The binder covers a patch of Immunity protein 50, from a polymorphic toxin system of the Rhizobium/Agrobacterium group, where strands, loops and a helical stretch near the N-terminus present a mix of charged and aromatic side chains.

Target sequence: MVIDNFDDLPLAKCWEYRFVEELVVKRISPVGFLDIKMVLTKQVPASSERITVHFDQCVEFRPDRMFILSGLDLQIEPKRSAFFEEVRFRIFDRENDAFEFLCGGFIFEIANVP

Starting antibody Fv: VH: EVQLEQSGAELMKPGASVKISCKATGYTFTDSDMEWIKQRPGHSLEWIGEIDPRNGATYYNEKVKGKVTFTADASSNTAYMQLSSLTSEDSAVYYCARDKGGIAYWGQGTTLTVSS VL: DIELTQSPATLSVTPGDSVSLSCRASQSVQNYLHWYQQKSHESPRLLIKYANDLESGIPSRFSGSGSGTDFTLSINSVETEDFGVYFCQQSGSALVTFGGGTKLDIK

Here is the predicted structure of the unmutated complex.
């Protein structure tokens, strides 16, 4: 099941996945757009229950807020920018303010270990 | 320690223009969007729009398109809202406010009175 | 535009009463719903962010609940300083809107 829109976001149940296993930030253009991947788990150490989210066309990534070693509360809030017409969302951690950035879209996928 | 200090009350005639200032202290001015909000006497709050002080990008409520212009000056930590072609419907208190995970910090408000 | 309907418009209570204020959104805002208090001649004050997250410095007698379209602000044992107007605000869309307000009045 692919979850890639705001109306279906609750189906991801991302509030159950509070721990970051992997964070990847990749530059995809010379003008500063980023792709960001997060792999989230329900517990530490990592469990078979994972969710992966990919954020595309990301800007204004704030690395000084990268204190993601604590539990988090991932939020995806609608946002527009006249400067970055691709932007549709603001991504942040409600619990610890561990990160914040803007992005154009997101795609959730569920990874299981058999 | 976060403070938003707005310019003083304005008494204006119809057809004029006015520029309201909002000086920010106690935080890094470019870290947050600046919101502008209108409140007519006895009415609820009406969101006018926002400016990203990092790059000057603005997003306006469609209902005020052409009425309002936002600017920001990072060197003075000051945001501005200009209203043009004033009518009596522009009489209100205008707030600047900082949106950082909720609108926790508000200016004191600037009362604009437009009368003939 | 997402319309926020607050009810009741006015609520008259005695200090010590517990009250609940309603905010209903015309479409889902998920948890992107915030509550403010405004006293006469003052700027609004943020009470609750993201439906249920109490803002730092706000007394614990205030609480928020709900998600999607139906939200409640609760005040347990109202104090005299709590009288004023309460607004909800949504950020579940890029176009921010406020509710019409509920006036909390002394009986």
């Amino acid at each position: 099941m692919v979850i890639d829109n705001f109306d279906d976001l609750p189906l991801a149940k991302c509030w159950e996945y509070r721990f970051v296993e992997e964070l990847v930030v990749k530059r995809i253009s010379p003008v500063g757009f980023l792709d960001i991947k997060m792999v989230l788990t329900k517990q530490v150490p990592a469990s078979s229950e994972r969710i992966t989210v990919h954020f595309d066309q990301c800007v204004e990534f704030r690395p000084d807020r990268m204190f993601i070693l604590s539990g988090l509360d991932l939020q995806i809030e609608p946002k527009r920018s006249a400067f970055f017409e691709e932007v549709r969302f603001r991504i942040f951690d409600r619990e610890n303010d561990a990160f914040e950035f803007l992005c154009g879209g997101f795609i959730f996928e569920i990874a299981n270990v058999p | 320690e976060v403070q938003l200090e707005q310019s003083g009350a304005e008494l204006m005639k119809p057809g004029a223009s006015v520029k309201i200032s909002c000086k920010a202290t106690g935080y890094t001015f470019t870290d947050s969007d600046m919101e502008w909000i209108k409140q007519r006497p006895g009415h609820s709050l009406e969101w006018i729009g926002e400016i990203d002080p990092r790059n000057g990008a603005t997003y306006y409520n469609e209902k005020v398109k052409g009425k309002v212009t936002f600017t920001a000056d990072a060197s003075s930590n000051t945001a501005y809202m200009q209203l043009s072609s004033l009518t009596s419907e522009d009489s209100a208190v205008y707030y600047c406010a900082r949106d950082k995970g909720g609108i926790a910090y508000w200016g004191q408000g600037t009362t604009l009175t437009v009368s003939s | 535009d997402i319309e926020l309907t607050q009810s009741p418009a006015t609520l008259s209570v005695t200090p010590g009463d517990s009250v609940s204020l309603s905010c209903r959104a015309s479409q889902s805002v998920q948890n992107y719903l915030h509550w403010y208090q405004q006293k006469s001649h003052e700027s609004p004050r943020l009470l609750i962010k993201y439906a249920n997250d109490l803002e730092s410095g706000i007394p614990s007698r205030f609480s928020g609940s709900g998600s999607g379209t139906d939200f409640t602000l609760s005040i347990n044992s109202v104090e005299t300083e709590d009288f004023g107007v309460y607004f909800c605000q949504q950020s579940g869309s890029a176009l921010v809107t406020f509710g019409g307000g509920t006036k909390l009045d002394i009986k």

Numbering is sequential along each chain, with no antibody scheme applied. Structures are modelled, and whether a mutation helps, harms or leaves binding alone is computed, not measured. Each mutant is compared with the baseline, the best design up to that point.

## Mutant 1

Q: What does light-chain Y50N do?

A: It is computed to be strongly unfavorable. The CDR-L2 tyrosine rests against target F92 and R94, and the smaller asparagine probably cannot replace that aromatic surface. The mutant has no reliable bound model, and the starting design remains the baseline.

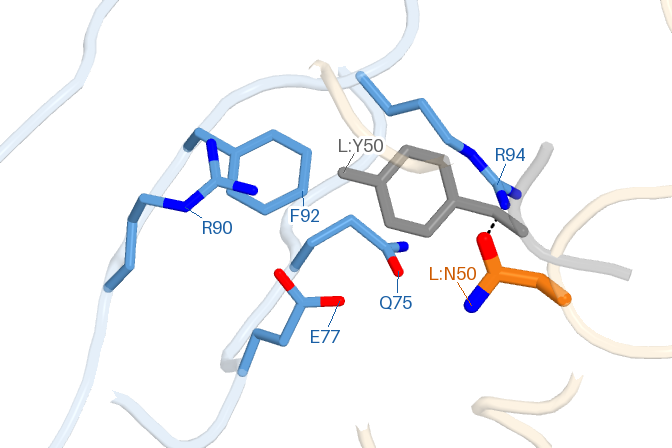
Light-chain Y50N, with the old side chain gray, the new one orange, and target residues including F92 and R94 blue. Throughout, dashed lines are the polar contacts of just the one model drawn; some don't hold up in repeat predictions, and the text doesn't count them.

## Mutant 2

Q: How does light-chain Y50R/D53T/S91G fare?

A: It underperforms badly in silico and is dropped. In the baseline, light-chain Y50 meets target F92 and R94, light-chain D53 grazes R94, and light-chain S91 hydrogen-bonds to target E77. The new arginine might repel R94, but the mutant's placement is uncertain and no single mutation can be blamed.

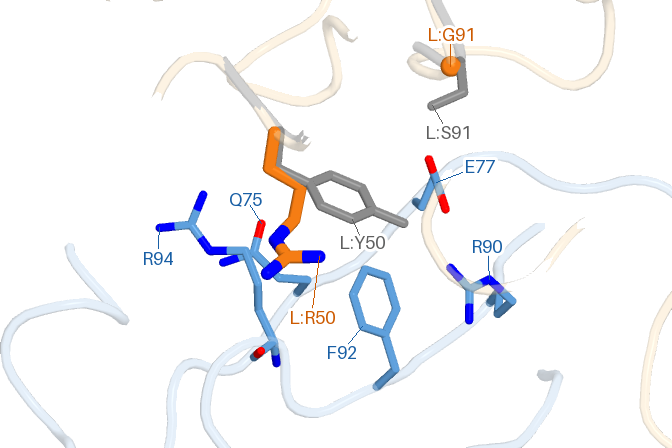
Light-chain Y50R/S91G laid onto the earlier design's pose, near target E77, F92 and R94.

## Mutant 3

Q: What follows from light-chain S91E?

A: The mutation is computed to be highly unfavorable, so serine stays. Its hydroxyl, in CDR-L3, hydrogen-bonds to target E77. Glutamate would put one negative charge beside another, a likely cause, although no dependable complex emerges to confirm it.

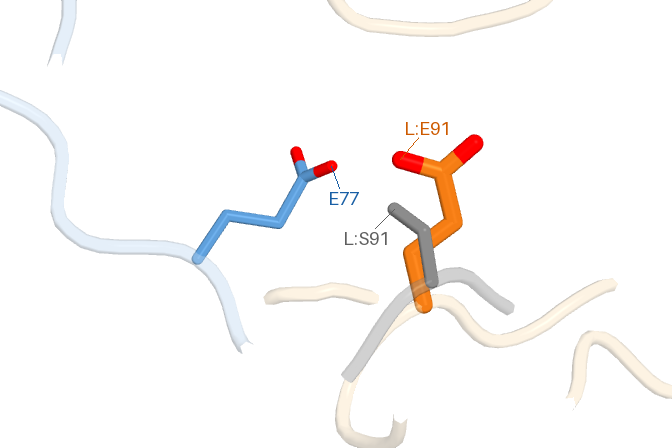
Light-chain S91E beside target E77.

## Mutant 4

Q: What follows from light-chain S91R?

A: It is computed to be about neutral, and the baseline stands. Arginine gives up the hydrogen bond and only brushes target E77 and P78, while heavy-chain R54 gains contact with target R62. The bond thus seems dispensable here, perhaps because a positive charge suits the neighborhood of E77.

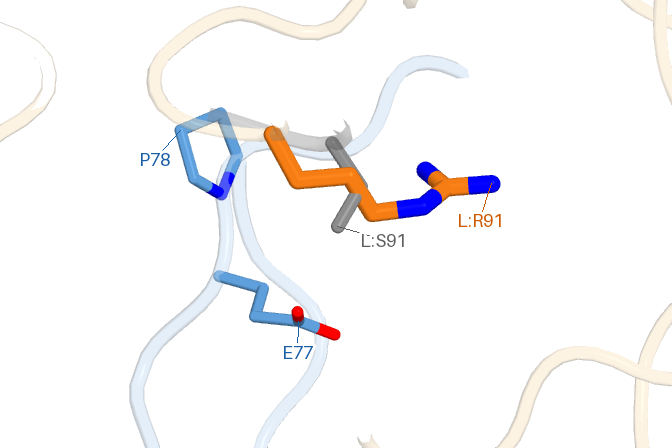
Light-chain S91R beside target E77 and P78.

## Mutant 5

Q: How does light-chain Y50D compare with the baseline?

A: It underperforms by a wide margin in silico and is discarded. No trustworthy pose is found. Like asparagine, aspartate lacks the ring that lies against target F92 and R94, and any attraction to R94 apparently cannot compensate.

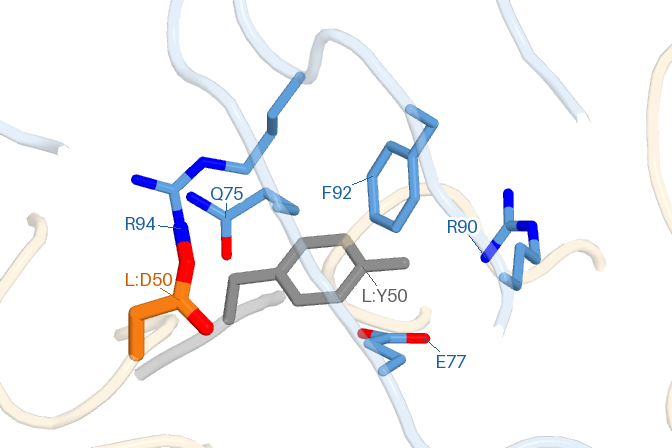
Light-chain Y50D near target E77, F92 and R94.

## Mutant 6

Q: What happens with heavy-chain D33V and light-chain D53E/S91T?

A: Together they are computed to be very unfavorable, and none is kept. Valine cannot make the salt bridge from heavy-chain D33 to target K79. The light-chain mutations are conservative but alter side chains facing target R94 and E77. Without a credible bound model, the causes remain unresolved.

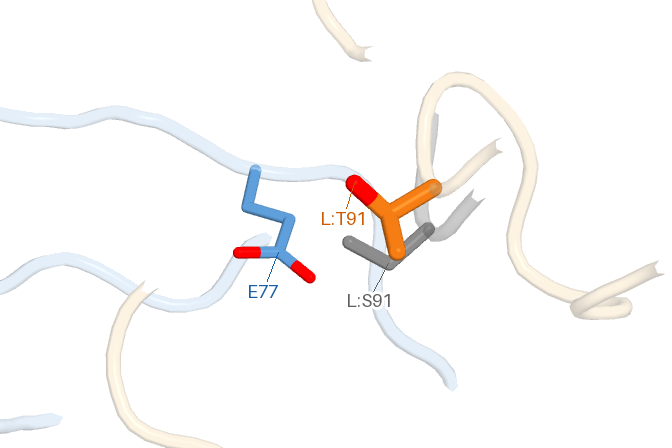
Light-chain S91T next to target E77.

## Mutant 7

Q: What does heavy-chain G101R do?

A: It outperforms the baseline in silico and is carried forward. The CDR-H3 glycine scarcely reaches target R90, whereas arginine lies against target F92 and D97 and forms a salt bridge with D97. These gains seem to outweigh its closeness to the positive R90.

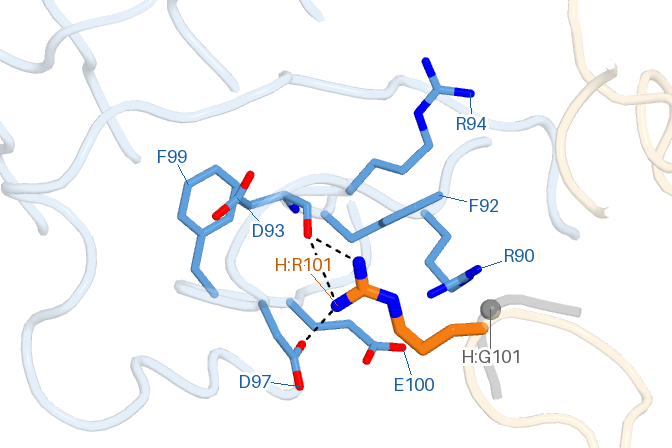
Heavy-chain G101R among target R90, F92, D97 and E100.

## Mutant 8

Q: How do heavy-chain N55D and light-chain S91N/G92Y fare together?

A: The mutant underperforms severely in silico and is set aside. Beforehand, heavy-chain N55 contacts target F83, light-chain S91 hydrogen-bonds to target E77, and light-chain G92 skims target F6 and P78. Charge beside F83 or added bulk in CDR-L3 could be responsible, but the new contacts cannot be modelled reliably.

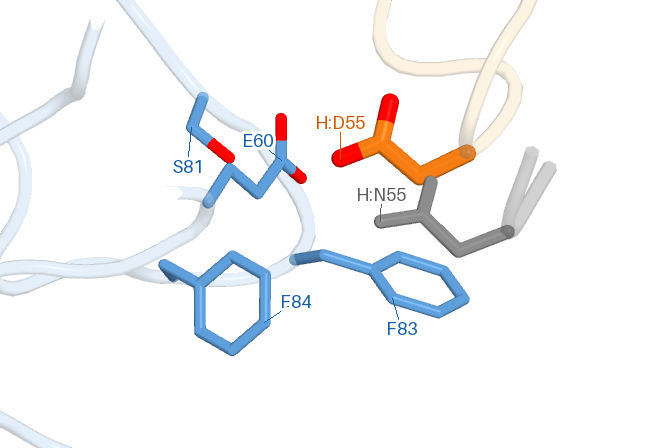
Heavy-chain N55D near target E60, S81, F83 and F84.

## Mutant 9

Q: What is the effect of light-chain A94L?

A: It is computed to be favorable and joins heavy-chain G101R in the baseline. Alanine touches target K79 and R80. Leucine also reaches target P78 and R88, plausibly burying more surface.

Across the interface, target K79 trades its salt bridge with heavy-chain D33 for bridges with heavy-chain E35 and D99. Heavy-chain D31 loses a bridge to target R62, and heavy-chain D52 no longer sits close to the like-charged target E60.

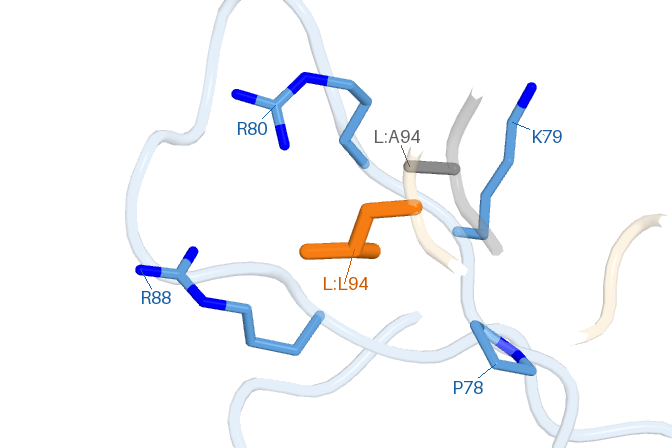
Light-chain A94L with target P78, K79, R80 and R88.

## Mutant 10

Q: What comes of light-chain N52D/D53T/G92Y?

A: This combination is computed to be strongly unfavorable and is not retained. In the baseline, target R94 has a hydrogen bond with light-chain N52 and a salt bridge with light-chain D53. Both partners change while tyrosine adds bulk near target F6 and P78. The pose is too uncertain to show which matters most.

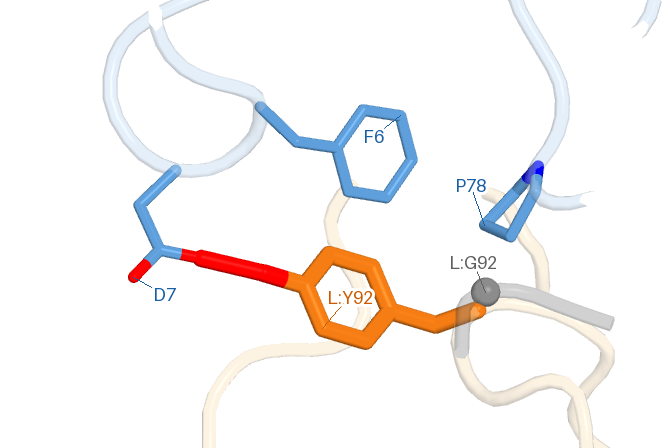
Light-chain G92Y near target F6, D7 and P78.

## Mutant 11

Q: What happens with heavy-chain A57K and light-chain Y50K/G92K?

A: In silico the mutant greatly underperforms, leaving the baseline unchanged. Lysines replace the alanine against target A82 and F83, the glycine near target F6, and the tyrosine that now contacts target E77, F92 and R94. Long, charged side chains may fit these sites poorly, though no convincing complex is available to check.

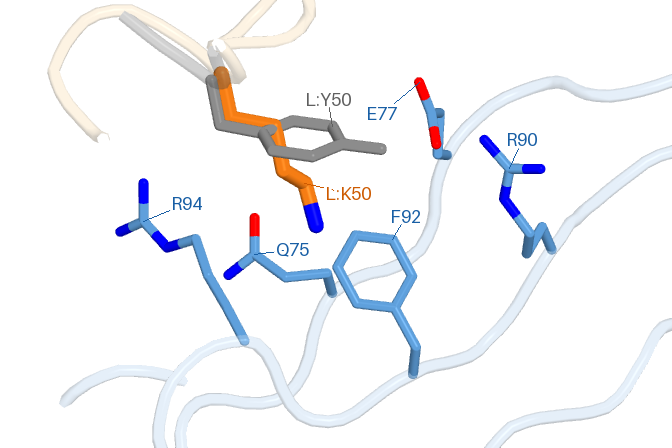
Light-chain Y50K laid onto the earlier design's pose, near target E77, F92 and R94.

## Mutant 12

Q: How does heavy-chain N55Y/A57L/R101N fare?

A: It is computed to be unfavorable and is dropped. Heavy-chain position 55 loses target F83 and only grazes target E60, while heavy-chain L57 keeps F83 but loses target A82. Heavy-chain R101 had contacted target F92 and formed salt bridges with target D97 and E100, whereas asparagine hydrogen-bonds to target R90 and D97. Reduced packing and lost charge pairing may both contribute.

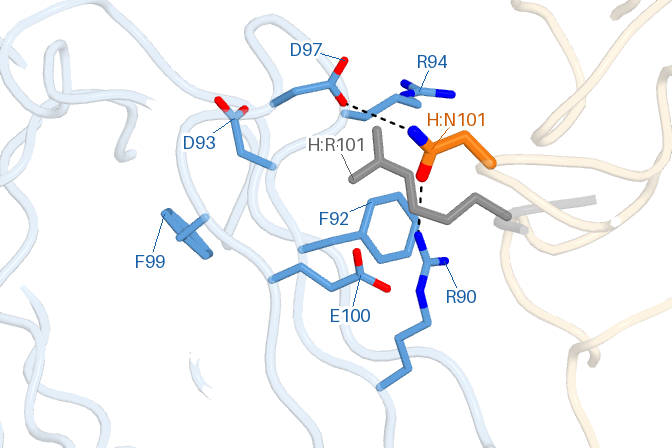
Heavy-chain R101N among target R90, F92, D97 and E100.

## Mutant 13

Q: How does heavy-chain D33E/R54K/A57G fare?

A: It outperforms in silico, and all three mutations enter the baseline. Heavy-chain D33 had only brushed target A82, but the longer glutamate hydrogen-bonds to that residue's backbone and forms a salt bridge with target K79. Heavy-chain R54K gives up a bridge to target E60.

Heavy-chain A57G loosens contact with target A82 and F83, while neighboring heavy-chain T58 gains a backbone-to-backbone hydrogen bond with A82. A better fit around this target loop may explain the gain, which belongs to the set as a whole.

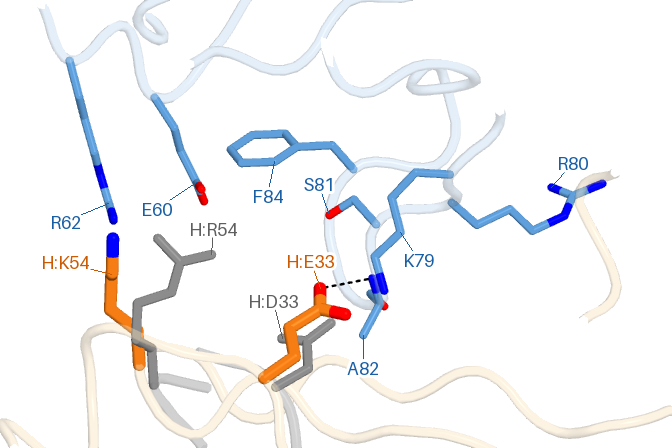
Heavy-chain D33E/R54K with target E60, R62, K79 and A82.

## Mutant 14

Q: What comes of light-chain Y32L/D53T/G92Y?

A: It is computed to be highly unfavorable and is discarded. Leucine keeps target F6 but loses the old tyrosine's contacts with target I76 and E77, and threonine loses the salt bridge to target R94. The new tyrosine meets F6 and hydrogen-bonds to target D7. However, heavy-chain E35 and E50 let go of target K79, suggesting a disturbance well beyond the mutated sites.

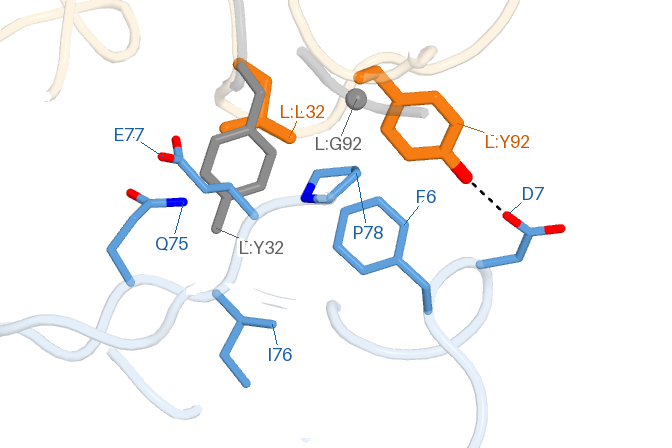
Light-chain Y32L/G92Y with target F6, D7, I76 and E77.

## Mutant 15

Q: What does light-chain Y32L do alone?

A: It underperforms in silico, though less than the triple mutant, and tyrosine stays. Leucine still touches target F6 and E77 but loses both the packing against target I76 and the hydrogen bond to its backbone. Heavy-chain hydrogen bonds to target A82 also disappear. The tyrosine's reach and hydroxyl probably help seat the antibody.

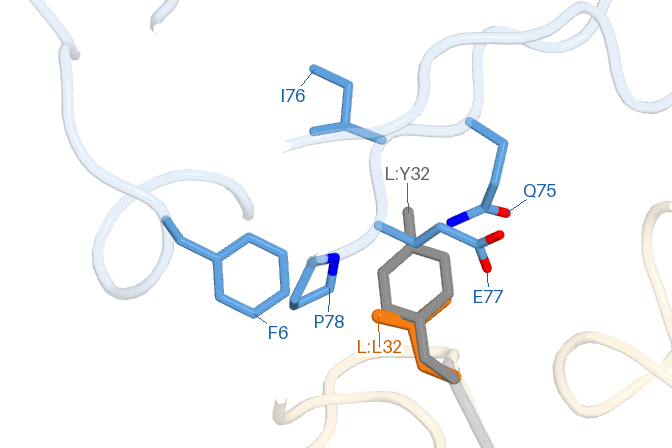
Light-chain Y32L beside target F6, I76 and E77.

## Mutant 16

Q: What does light-chain G92Y do alone?

A: It is computed to be very unfavorable, so glycine stays. Glycine makes only glancing contact with target F6 and P78, and the mutant cannot be placed with confidence, so contacts do not explain the loss. The loop may need glycine's small size or flexibility. This mutation could account for much of the decline in the earlier mutants that carry it.

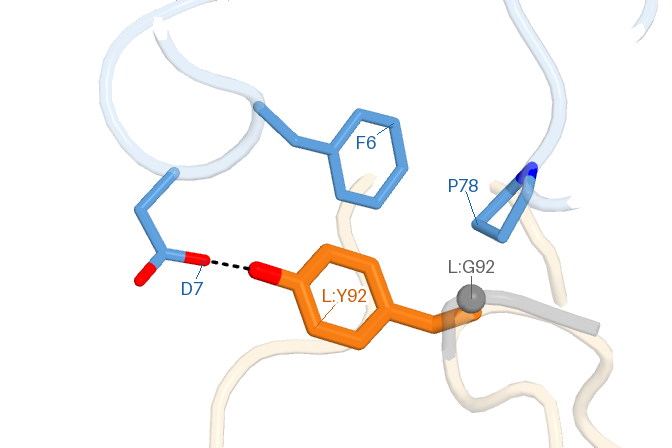
Light-chain G92Y beside target F6, D7 and P78.

## The resulting design

The best design carries heavy-chain D33E/R54K/A57G/G101R and light-chain A94L. It far outperforms the starting design in silico, and its interface is predicted with moderate confidence.

Final sequence: VH: EVQLEQSGAELMKPGASVKISCKATGYTFTDSEMEWIKQRPGHSLEWIGEIDPKNGGTYYNEKVKGKVTFTADASSNTAYMQLSSLTSEDSAVYYCARDKRGIAYWGQGTTLTVSS VL: DIELTQSPATLSVTPGDSVSLSCRASQSVQNYLHWYQQKSHESPRLLIKYANDLESGIPSRFSGSGSGTDFTLSINSVETEDFGVYFCQQSGSLLVTFGGGTKLDIK

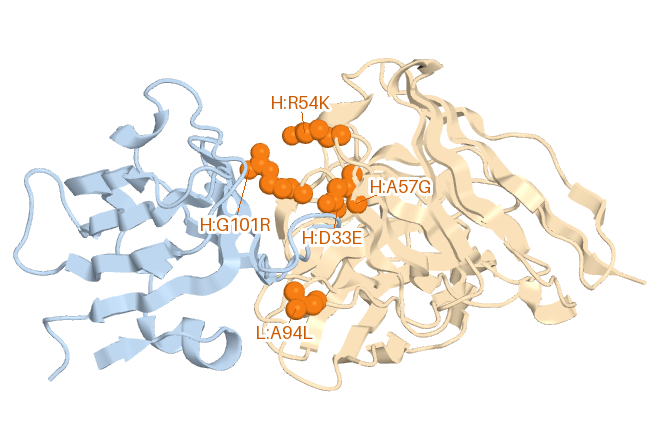
The whole final complex, with the target pale blue, the binder pale orange, and side chains that differ from the start as orange spheres.

## What this target wants

On the heavy chain, the predictions favor acidic side chains around target K79, supplied by heavy-chain E33, E35, E50 and D99. They also favor arginine at heavy-chain 101, lying across target F92 and pairing with target D97 and E100. Heavy-chain N55 and T58 hold target F83 and A82 in the model, while heavy-chain E33, K54 and G57 are supported only as a group.

On the light chain, they favor tyrosine at 32 against target F6, I76 and E77, tyrosine at 50 against target F92 and R94, and leucine at 94 against target P78 through R80 and R88. Light-chain S91 suits target E77, with arginine tolerated, and light-chain D53 pairs with target R94, although it is never tested alone. The predictions argue against leucine at light-chain 32, small polar or acidic side chains at light-chain 50, glutamate at light-chain 91, and tyrosine in place of light-chain G92.